The target was a DUF1579 domain-containing protein from Holophagaceae, possibly a single domain of it: MRAALLALPCLLALPAMAQKPKTAPRTVESTQEAKIEWDGEWSLHASQSDKIDEQIEAHLKDQNFAMKLYWKKKLQTACRSFSKLDILAGDGFSVTMGKERPIDTPSDGTESDWKRSDDEKFKATLTRNGPTMIQTLTGDGFTLKQVYSMRKDGNSLALQVTYTHPKLDNPFSYKLVFKRND

The starting design was a 94-residue minibinder: NIRKKLLEKIEKILKRIIKKYKDIKKVEKKRKKIEKRFKRFKKLVEKFKKDPGNEKIMKELYEIRDELLELLVDILNNEDEDELFGVVFELDKQ

Co-folded model of the target and the binder:
């Protein structure tokens, strides 16, 4: 994140362009939104976050007895809350959820291996979608899509997690909100 | 009637499961628990045939089905196999 390059366009000419045309052209540093500062330690904001177990119960409410029992365990095992999130965004996107091993994903989309503390093995990839960082974790027959979005204040982020499995008709989703540690 | 056909379908599903896992040592303890409950299920089906309006027997049959389903889900959690999933899914609908 190199704010110095953006400071050059602070001259009067750039403000005049921004005032009239919303499509004003930018030079090499260009149409970029303000760079998002991902790096640091983040703490779970419980009151703004989904209660994962309640979301699971609601998602499975119409399932029959055995399927509810089966999916509840699968979802509880795959979808874990954590109180701390460490992010290191450089040439890629590295995320440490609580005390887990870091999930390291290169910016070029190259697949990486990640082994969770319960010995579950994943293949992980990074996709960038504008201001959004997406880590996709492919496990044994299921996928966790972890979508990170910075909120407007720059000091809170939302993590949207979607679990998909071919045998689960409707994907399961939940949202966790984190606040930047000082 | 409809209840008798349902019970026959459940018996067929359970026989298929027991045969599938007959020789697999790692699920032997669970298989024996399933066989014991299946024997009890079959005995209650015979009693129901003689007293088909007996809601107490029907309740006991559903309780055994649920116990069987719990055991099968436990196997499925360790053996996550498409055929077993399908069988559990089908039995769960009954």
């Amino acid at each position: 994140m190199r704010a110095a390059l953006l400071a050059l366009p602070c001259l009067l000419a750039l403000p005049a362009m921004a005032q009239k045309p919303k499509t004003a052209p930018r030079t090499v540093e260009s149409t970029q939104e303000a760079k998002i500062e991902w790096d640091g330690e983040w703490s779970l904001h419980a009151s703004q976050s989904d209660k994962i177990d309640e979301q699971i119960e609601a998602h499975l409410k119409d399932q029959n007895f055995a399927m509810k029992l089966y999916w509840k365990k699968k979802l509880q095992t795959a979808c874990r809350s954590f109180s701390k999130l460490d992010i290191l965004a450089g040439d890629g996107f590295s995320v440490t959820m609580g005390k887990e091993r870091p999930i390291d994903t290169p910016s070029d989309g190259t697949e990486s291996d990640w082994k969770r503390s319960d010995d579950e093995k994943f293949k992980a990839t990074l996709t960038r979608n504008g201001p959004t960082m997406i880590q996709t974790l492919t496990g044994d027959g299921f996928t966790l899509k972890q979508v990170y979005s910075m909120r407007k204040d720059g000091n809170s982020l939302a993590l949207q997690v979607t679990y998909t499995h071919p045998k689960l008709d409707n994907p399961f989703s939940y949202k966790l909100v984190f606040k930047r540690n000082d | 009637n409809i209840r008798k056909k349902l019970l026959e379908k459940i018996e067929k599903i359970l026989k298929r499961i027991i045969k599938k896992y007959k020789d697999i040592k790692k699920v032997e303890k669970k298989r024996k628990k399933i066989e014991k409950r299946f024997k009890r299920f079959k005995k209650l089906v015979e009693k129901f045939k003689k007293d088909p309006g007996n809601e107490k027997i029907m309740k006991e049959l559903y309780e055994i089905r649920d116990e069987l389903l719990e055991l099968l889900v436990d196997i499925l959690n360790n053996e996550d196999e498409d055929e077993l999933f399908g069988v559990v899914f089908e039995l769960d609908k009954q």

The site was a helical stretch of the target bearing Phe65, Ala66, Met67, Leu69, Tyr70, Trp71, Lys73 and Lys74, together with Asn64 and Lys167 in loops. It thus offered a nonpolar patch alongside positive charges. The binder faced it with helices 3 and 4 and the loop between them.

None of these binders was made or tested; all structures and binding effects were computed. Each mutant was built on and compared with the best design so far, called the parent. Mutations always refer to binder residues.

## Mutant 1: positions 66 and 76

When aspartate 66 to phenylalanine and leucine 76 to valine were modeled, the complex was destabilized. Both lay in helix 3. Phe66 rested against target Phe65, as the aspartate had. The shorter Val76 lost leucine's packing against target Tyr70 and made a backbone hydrogen bond to target Lys73. The binder shifted, and its Leu69 left target Phe65 and Ala66. Lost nonpolar packing may explain the decline, though neither mutation was tried alone.

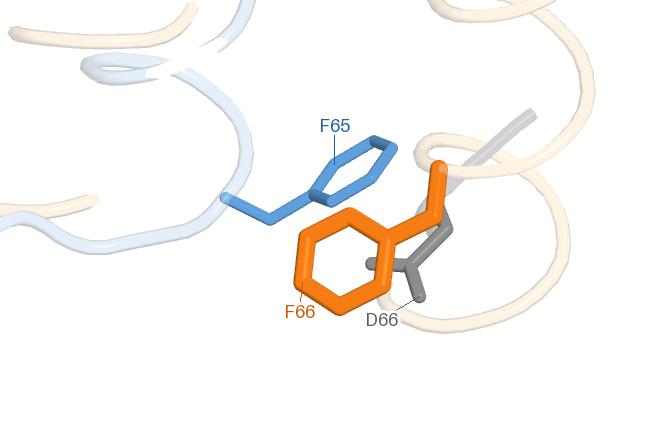
Aspartate 66 to phenylalanine beside target Phe65, with the old side chain gray, the new one orange and the target blue. Dashes in these pictures mark polar contacts in a single prediction; the discussion ignores those that don't recur across predictions.

## Mutant 2: positions 80 and 93

After aspartate 80 to serine and lysine 93 to alanine, the predicted affinity was about the same. In the loop, Asp80 had formed a hydrogen bond with target Tyr70 and a salt bridge with target Lys74; serine only grazed that lysine. Position 93, in helix 4, brushed target Asn64 either way. Those polar bonds seemed dispensable, perhaps because water competes well for such partners.

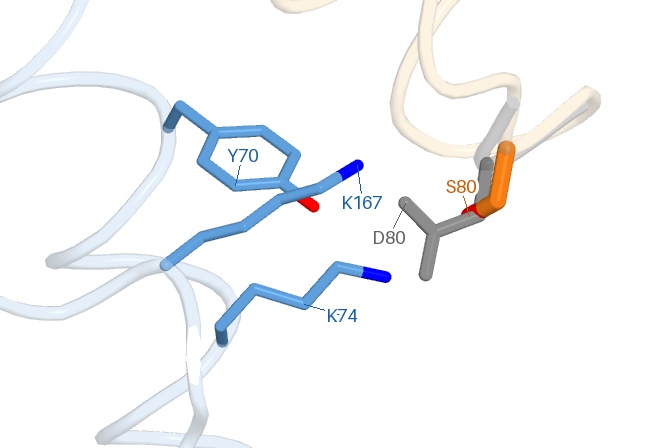
Aspartate 80 to serine, with target Tyr70, Lys74 and Lys167.

## Mutant 3: positions 59 and 77

Introducing lysine 59 to glutamate and asparagine 77 to phenylalanine gave no real shift in predicted binding. Of these helix 3 positions, 59 had no lasting contact with the target. Phe77 lay against target Lys73 and Lys74, whereas asparagine had packed only against Lys73. The wider contact brought no evident benefit, and the parent was retained.

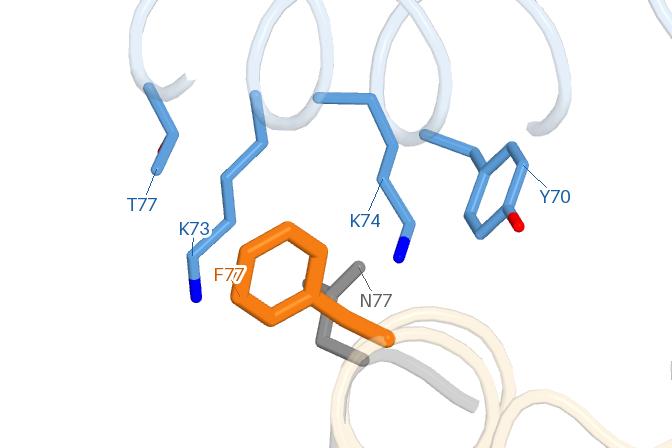
Asparagine 77 to phenylalanine, with target Tyr70, Lys73, Lys74 and Thr77.

## Mutant 4: positions 66 and 89

When aspartate 66 to asparagine and phenylalanine 89 to lysine were modeled, the complex was stabilized. The contacts did not explain why: position 66 still met target Phe65, and position 89, in helix 4, still met target Met67. The pair removed a negative charge and added a positive one, but neither mutation could be credited separately. Both were carried forward in the new parent.

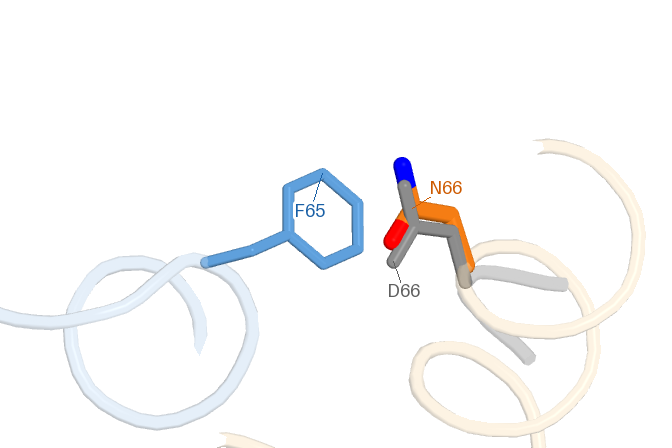
Aspartate 66 to asparagine, next to target Phe65.

## Mutant 5: positions 11 and 93

After glutamate 11 to isoleucine and lysine 93 to asparagine, the computed affinity was essentially unchanged. Position 11, in helix 1, stayed out of the interface, and Asn93 lost lysine's faint contact with target Asn64. The binder nevertheless moved: its Val73 traded target Ala66 and Tyr70 for Lys73, while its Glu81 reached target Tyr70 and Lys74. Gains and losses may have canceled.

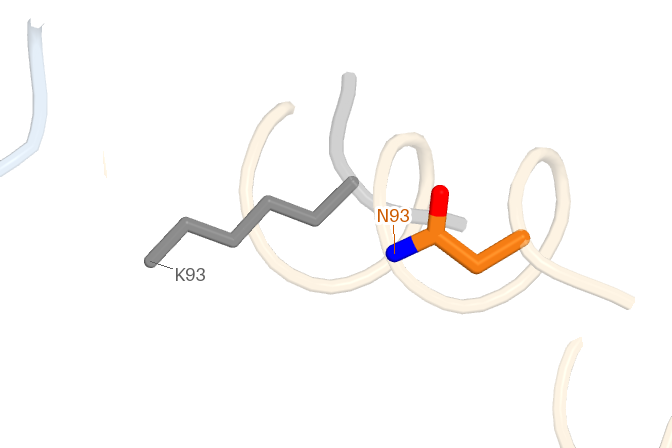
Lysine 93 to asparagine, with the parent laid onto the new pose and no target residue near enough to draw.

## Mutant 6: positions 82 and 92

Introducing aspartate 82 to tyrosine and aspartate 92 to serine, both in helix 4, gave a steep decline in predicted binding. Tyr82 lost the salt bridge to target Lys167. Asp92 had packed against target Asn64 and Ala66 and hydrogen-bonded to the backbone of Phe65, Ala66 and Met67; serine merely skimmed Asn64, and the binder shifted. The first turn of a helix has unpaired backbone NH groups that suit a carboxylate, so Asp92 probably capped the target helix. Either loss could have contributed.

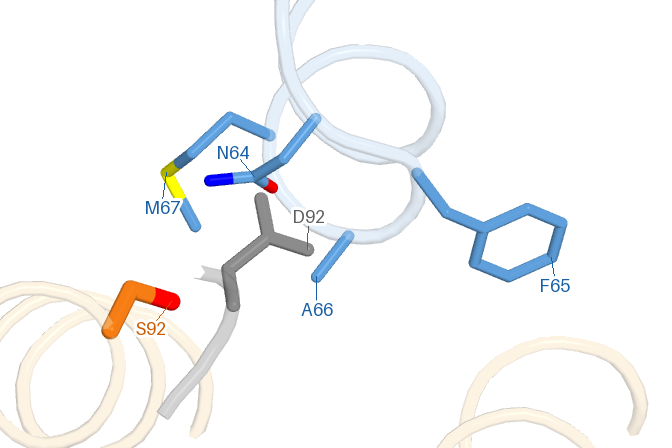
Aspartate 92 to serine, with target Asn64, Phe65, Ala66 and Met67.

## Mutant 7: positions 68 and 77

When leucine 68 to isoleucine and asparagine 77 to leucine were modeled, the complex became more stable. Position 68, in helix 3, made no persistent target contact. In this parent, Asn77 only brushed target Tyr70, Lys73 and Lys74, whereas leucine settled against them. Lysine carries its charge on a long hydrocarbon stem, which can form a nonpolar surface beside a tyrosine ring. Leucine plausibly fitted there better than the bulkier phenylalanine had, although Ile68 may have helped indirectly. Both mutations passed into the new parent.

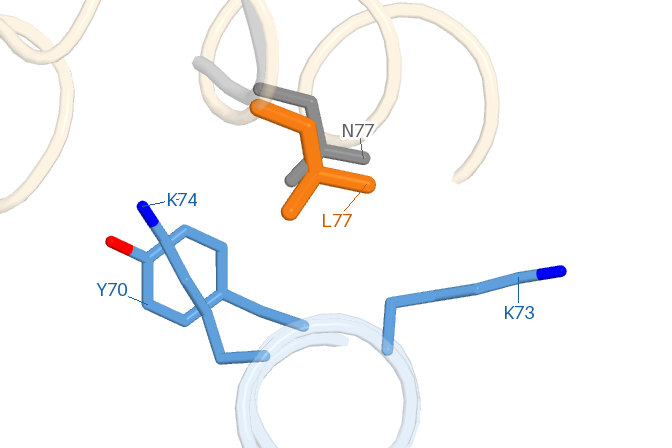
Asparagine 77 to leucine, with target Tyr70, Lys73 and Lys74.

## Mutant 8: positions 80 and 89

After aspartate 80 to phenylalanine and lysine 89 to histidine, the predicted affinity was much lower. In this parent, Asp80 formed a salt bridge with target Lys167, and Lys89 lay against target Met67. The mutant could not be placed reliably on the target, so its contacts offered no explanation. Since serine had been tolerated at 80 earlier, lost charge alone was a doubtful cause.

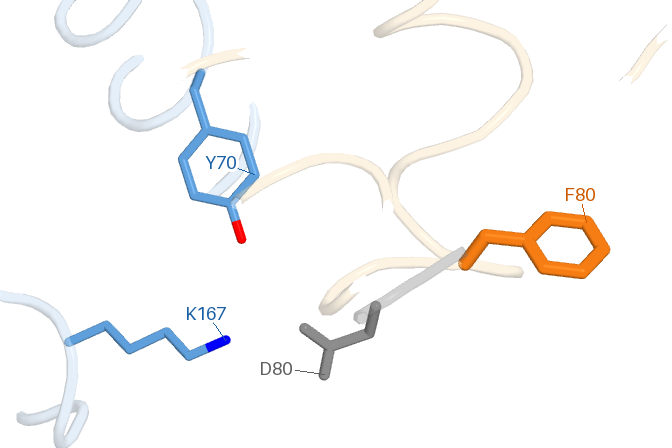
Aspartate 80 to phenylalanine, with target Tyr70 and Lys167.

## Mutant 9: positions 85 and 93

Introducing phenylalanine 85 to tyrosine and lysine 93 to asparagine left predicted binding about where it was. In helix 4, Phe85 nestled among target Met67, Tyr70, Trp71 and Lys167. Tyrosine kept those contacts and added a hydrogen bond to Trp71, while Asn93 made one to target Asn64. Polar groups must give up water to form such bonds, which may have offset the gain. Neither mutation was kept.

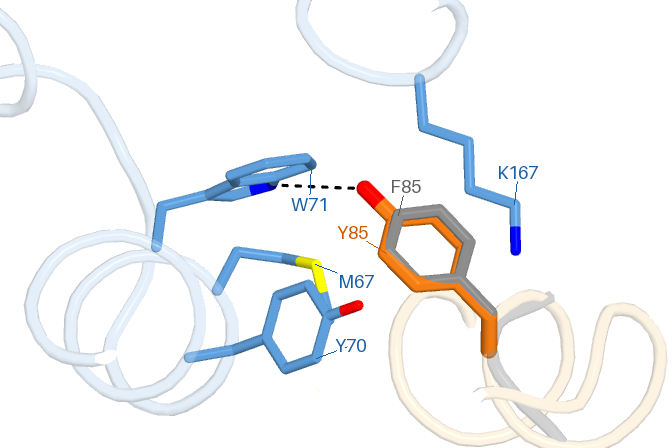
Phenylalanine 85 to tyrosine, with target Met67, Tyr70, Trp71 and Lys167.

## Mutant 10: positions 9 and 85

When lysine 9 to arginine and phenylalanine 85 to tyrosine were modeled, the complex was strongly destabilized. Position 9, in helix 1, remained outside the interface. This time Tyr85 missed target Trp71, and binder Val73 and Leu76 lost their packing against target Tyr70. The same tyrosine had been tolerated in mutant 9, so the result seemed to depend on the accompanying mutation, in a way the contacts did not reveal.

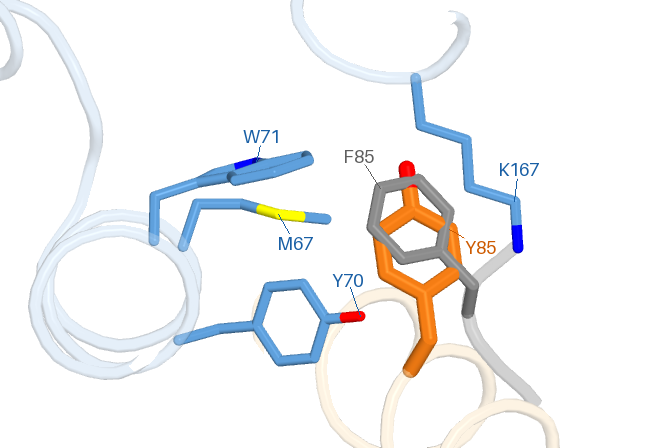
Phenylalanine 85 to tyrosine in this mutant, with target Met67, Tyr70, Trp71 and Lys167.

## Mutant 11: positions 3 and 91

After arginine 3 to valine and leucine 91 to alanine, the expected affinity was far lower. Neither Arg3 in helix 1 nor Leu91 in helix 4 had consistently touched the target, and no trustworthy arrangement of the mutant complex emerged. Trimming Leu91 might have loosened the binder's own packing next to Asp92, but the contacts could not establish this.

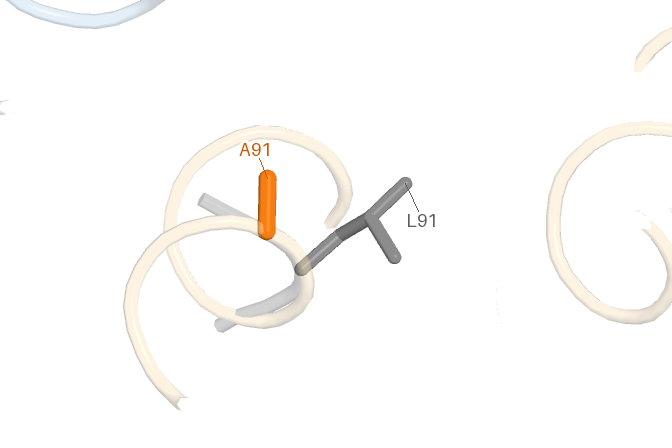
Leucine 91 to alanine, with no target residue close enough to show.

## Mutant 12: positions 70 and 77

Introducing glutamate 70 to alanine and leucine 77 to aspartate gave a decline in predicted binding. Ala70, in helix 3, still touched target Phe65. Asp77 lost leucine's contacts with target Tyr70, Lys73 and Lys74, and the binder moved, drawing its Leu69 and Val73 off target Ala66. Despite the nearby lysines, a short acidic side chain appeared to be a poor substitute for nonpolar packing, though Ala70 may also have played a part.

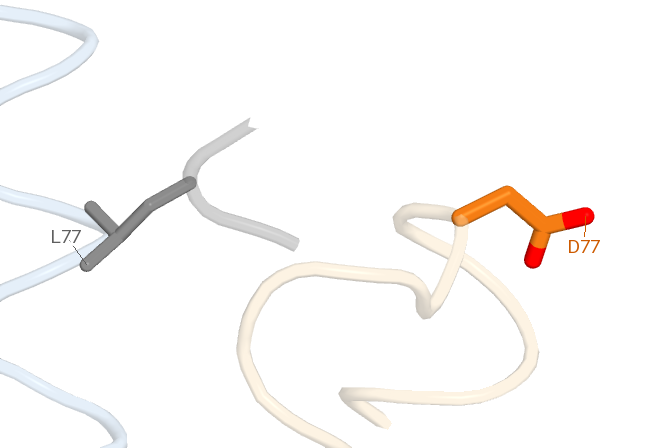
Leucine 77 to aspartate, with the parent overlaid on the new pose and no target residue near enough to draw.

## Mutant 13: positions 80 and 92

When aspartate 80 to valine and aspartate 92 to isoleucine were modeled, the complex was greatly destabilized. Val80 gave up the salt bridge to target Lys167. Ile92 packed against target Asn64, Ala66 and Met67, but its hydrocarbon side chain could not accept hydrogen bonds from the backbone. Binder Val88 and Lys89 also left target Met67. Packing at 92 apparently could not replace the cap, although the loop mutation confounded the comparison.

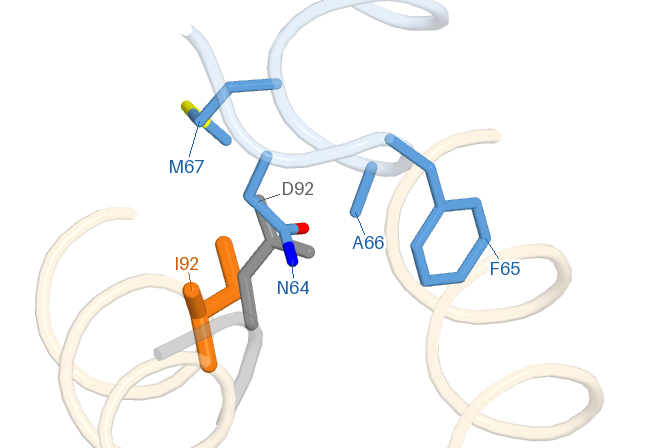
Aspartate 92 to isoleucine, with target Asn64, Phe65, Ala66 and Met67.

## Mutant 14: positions 69 and 77

After leucine 69 to tyrosine and leucine 77 to glutamate, the computed affinity was sharply lower. Tyr69, in helix 3, stayed against target Phe65 and Ala66. Glu77 kept contact with target Tyr70 and formed a salt bridge with Lys73, but lost leucine's packing on the lysines. Elsewhere, binder Lys89 paired with target Asp169, while binder Asp92 lost its packing against target Asn64 and its bond to the Phe65 backbone. The new salt bridges seemingly did not repay these losses.

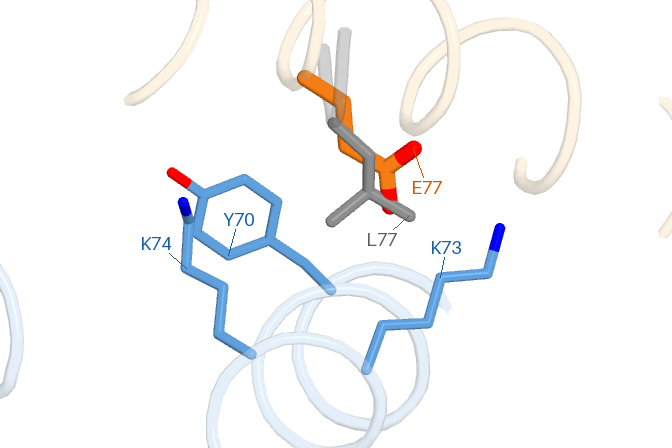
Leucine 77 to glutamate, with target Tyr70, Lys73 and Lys74.

## Mutant 15: positions 66 and 92

Introducing asparagine 66 to lysine and aspartate 92 to histidine gave a large drop in predicted binding. Lys66 remained against target Phe65. His92 touched target Asn64 and Phe65 but made none of aspartate's hydrogen bonds to the backbone. Serine and isoleucine had lost the same bonds, which pointed to the cap as a common cause, although position 92 was never mutated alone.

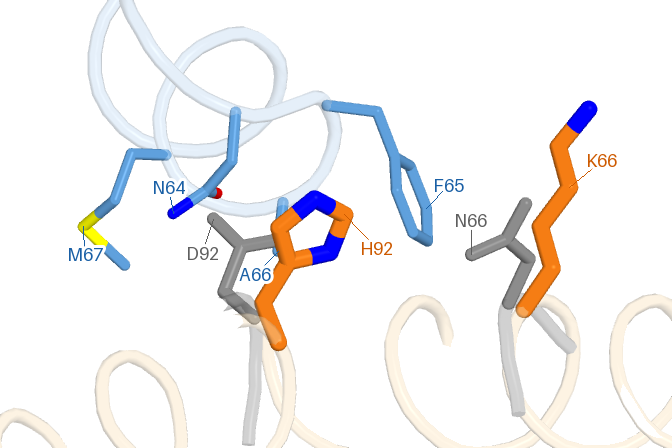
Aspartate 92 to histidine and asparagine 66 to lysine, with target Asn64, Phe65, Ala66 and Met67.

## The final design

The best design by prediction was mutant 7, which differed from the start by Asn66, Ile68, Leu77 and Lys89 and had a confidently modeled interface: NIRKKLLEKIEKILKRIIKKYKDIKKVEKKRKKIEKRFKRFKKLVEKFKKDPGNEKIMKELYEIRNEILELLVDILLNEDEDELFGVVKELDKQ

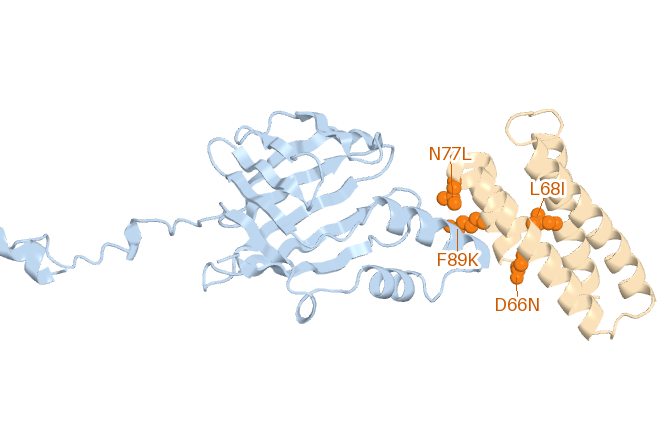
The final complex, with the target pale blue, the binder pale orange and side chains that differ from the start as orange spheres.

The predictions favored a binder that covered the target's nonpolar patch and capped its helix. Aliphatic side chains at binder positions 69, 73 and 76 lay along target Phe65, Ala66 and Tyr70. Binder Phe85 sat among target Met67, Tyr70, Trp71 and Lys167, with binder Val88 also on Met67. Aspartate appeared best at 92, where it bonded to the target backbone, and leucine at 77, against target Tyr70 and the neighboring lysines. Asn66 and Lys89 were favored as a pair. Binder Asp80 and Asp82 complemented target Lys167, though serine at 80 was tolerated in the starting design.

With the caveat that mutations always came in pairs, the predictions argued against replacing Asp92, putting an acid at 77, placing a hydrophobic residue at 80, or shortening Leu76 or Leu91. Tyrosine at 85 was neutral at best, and extra hydrogen bonds or salt bridges did not reliably improve predicted binding.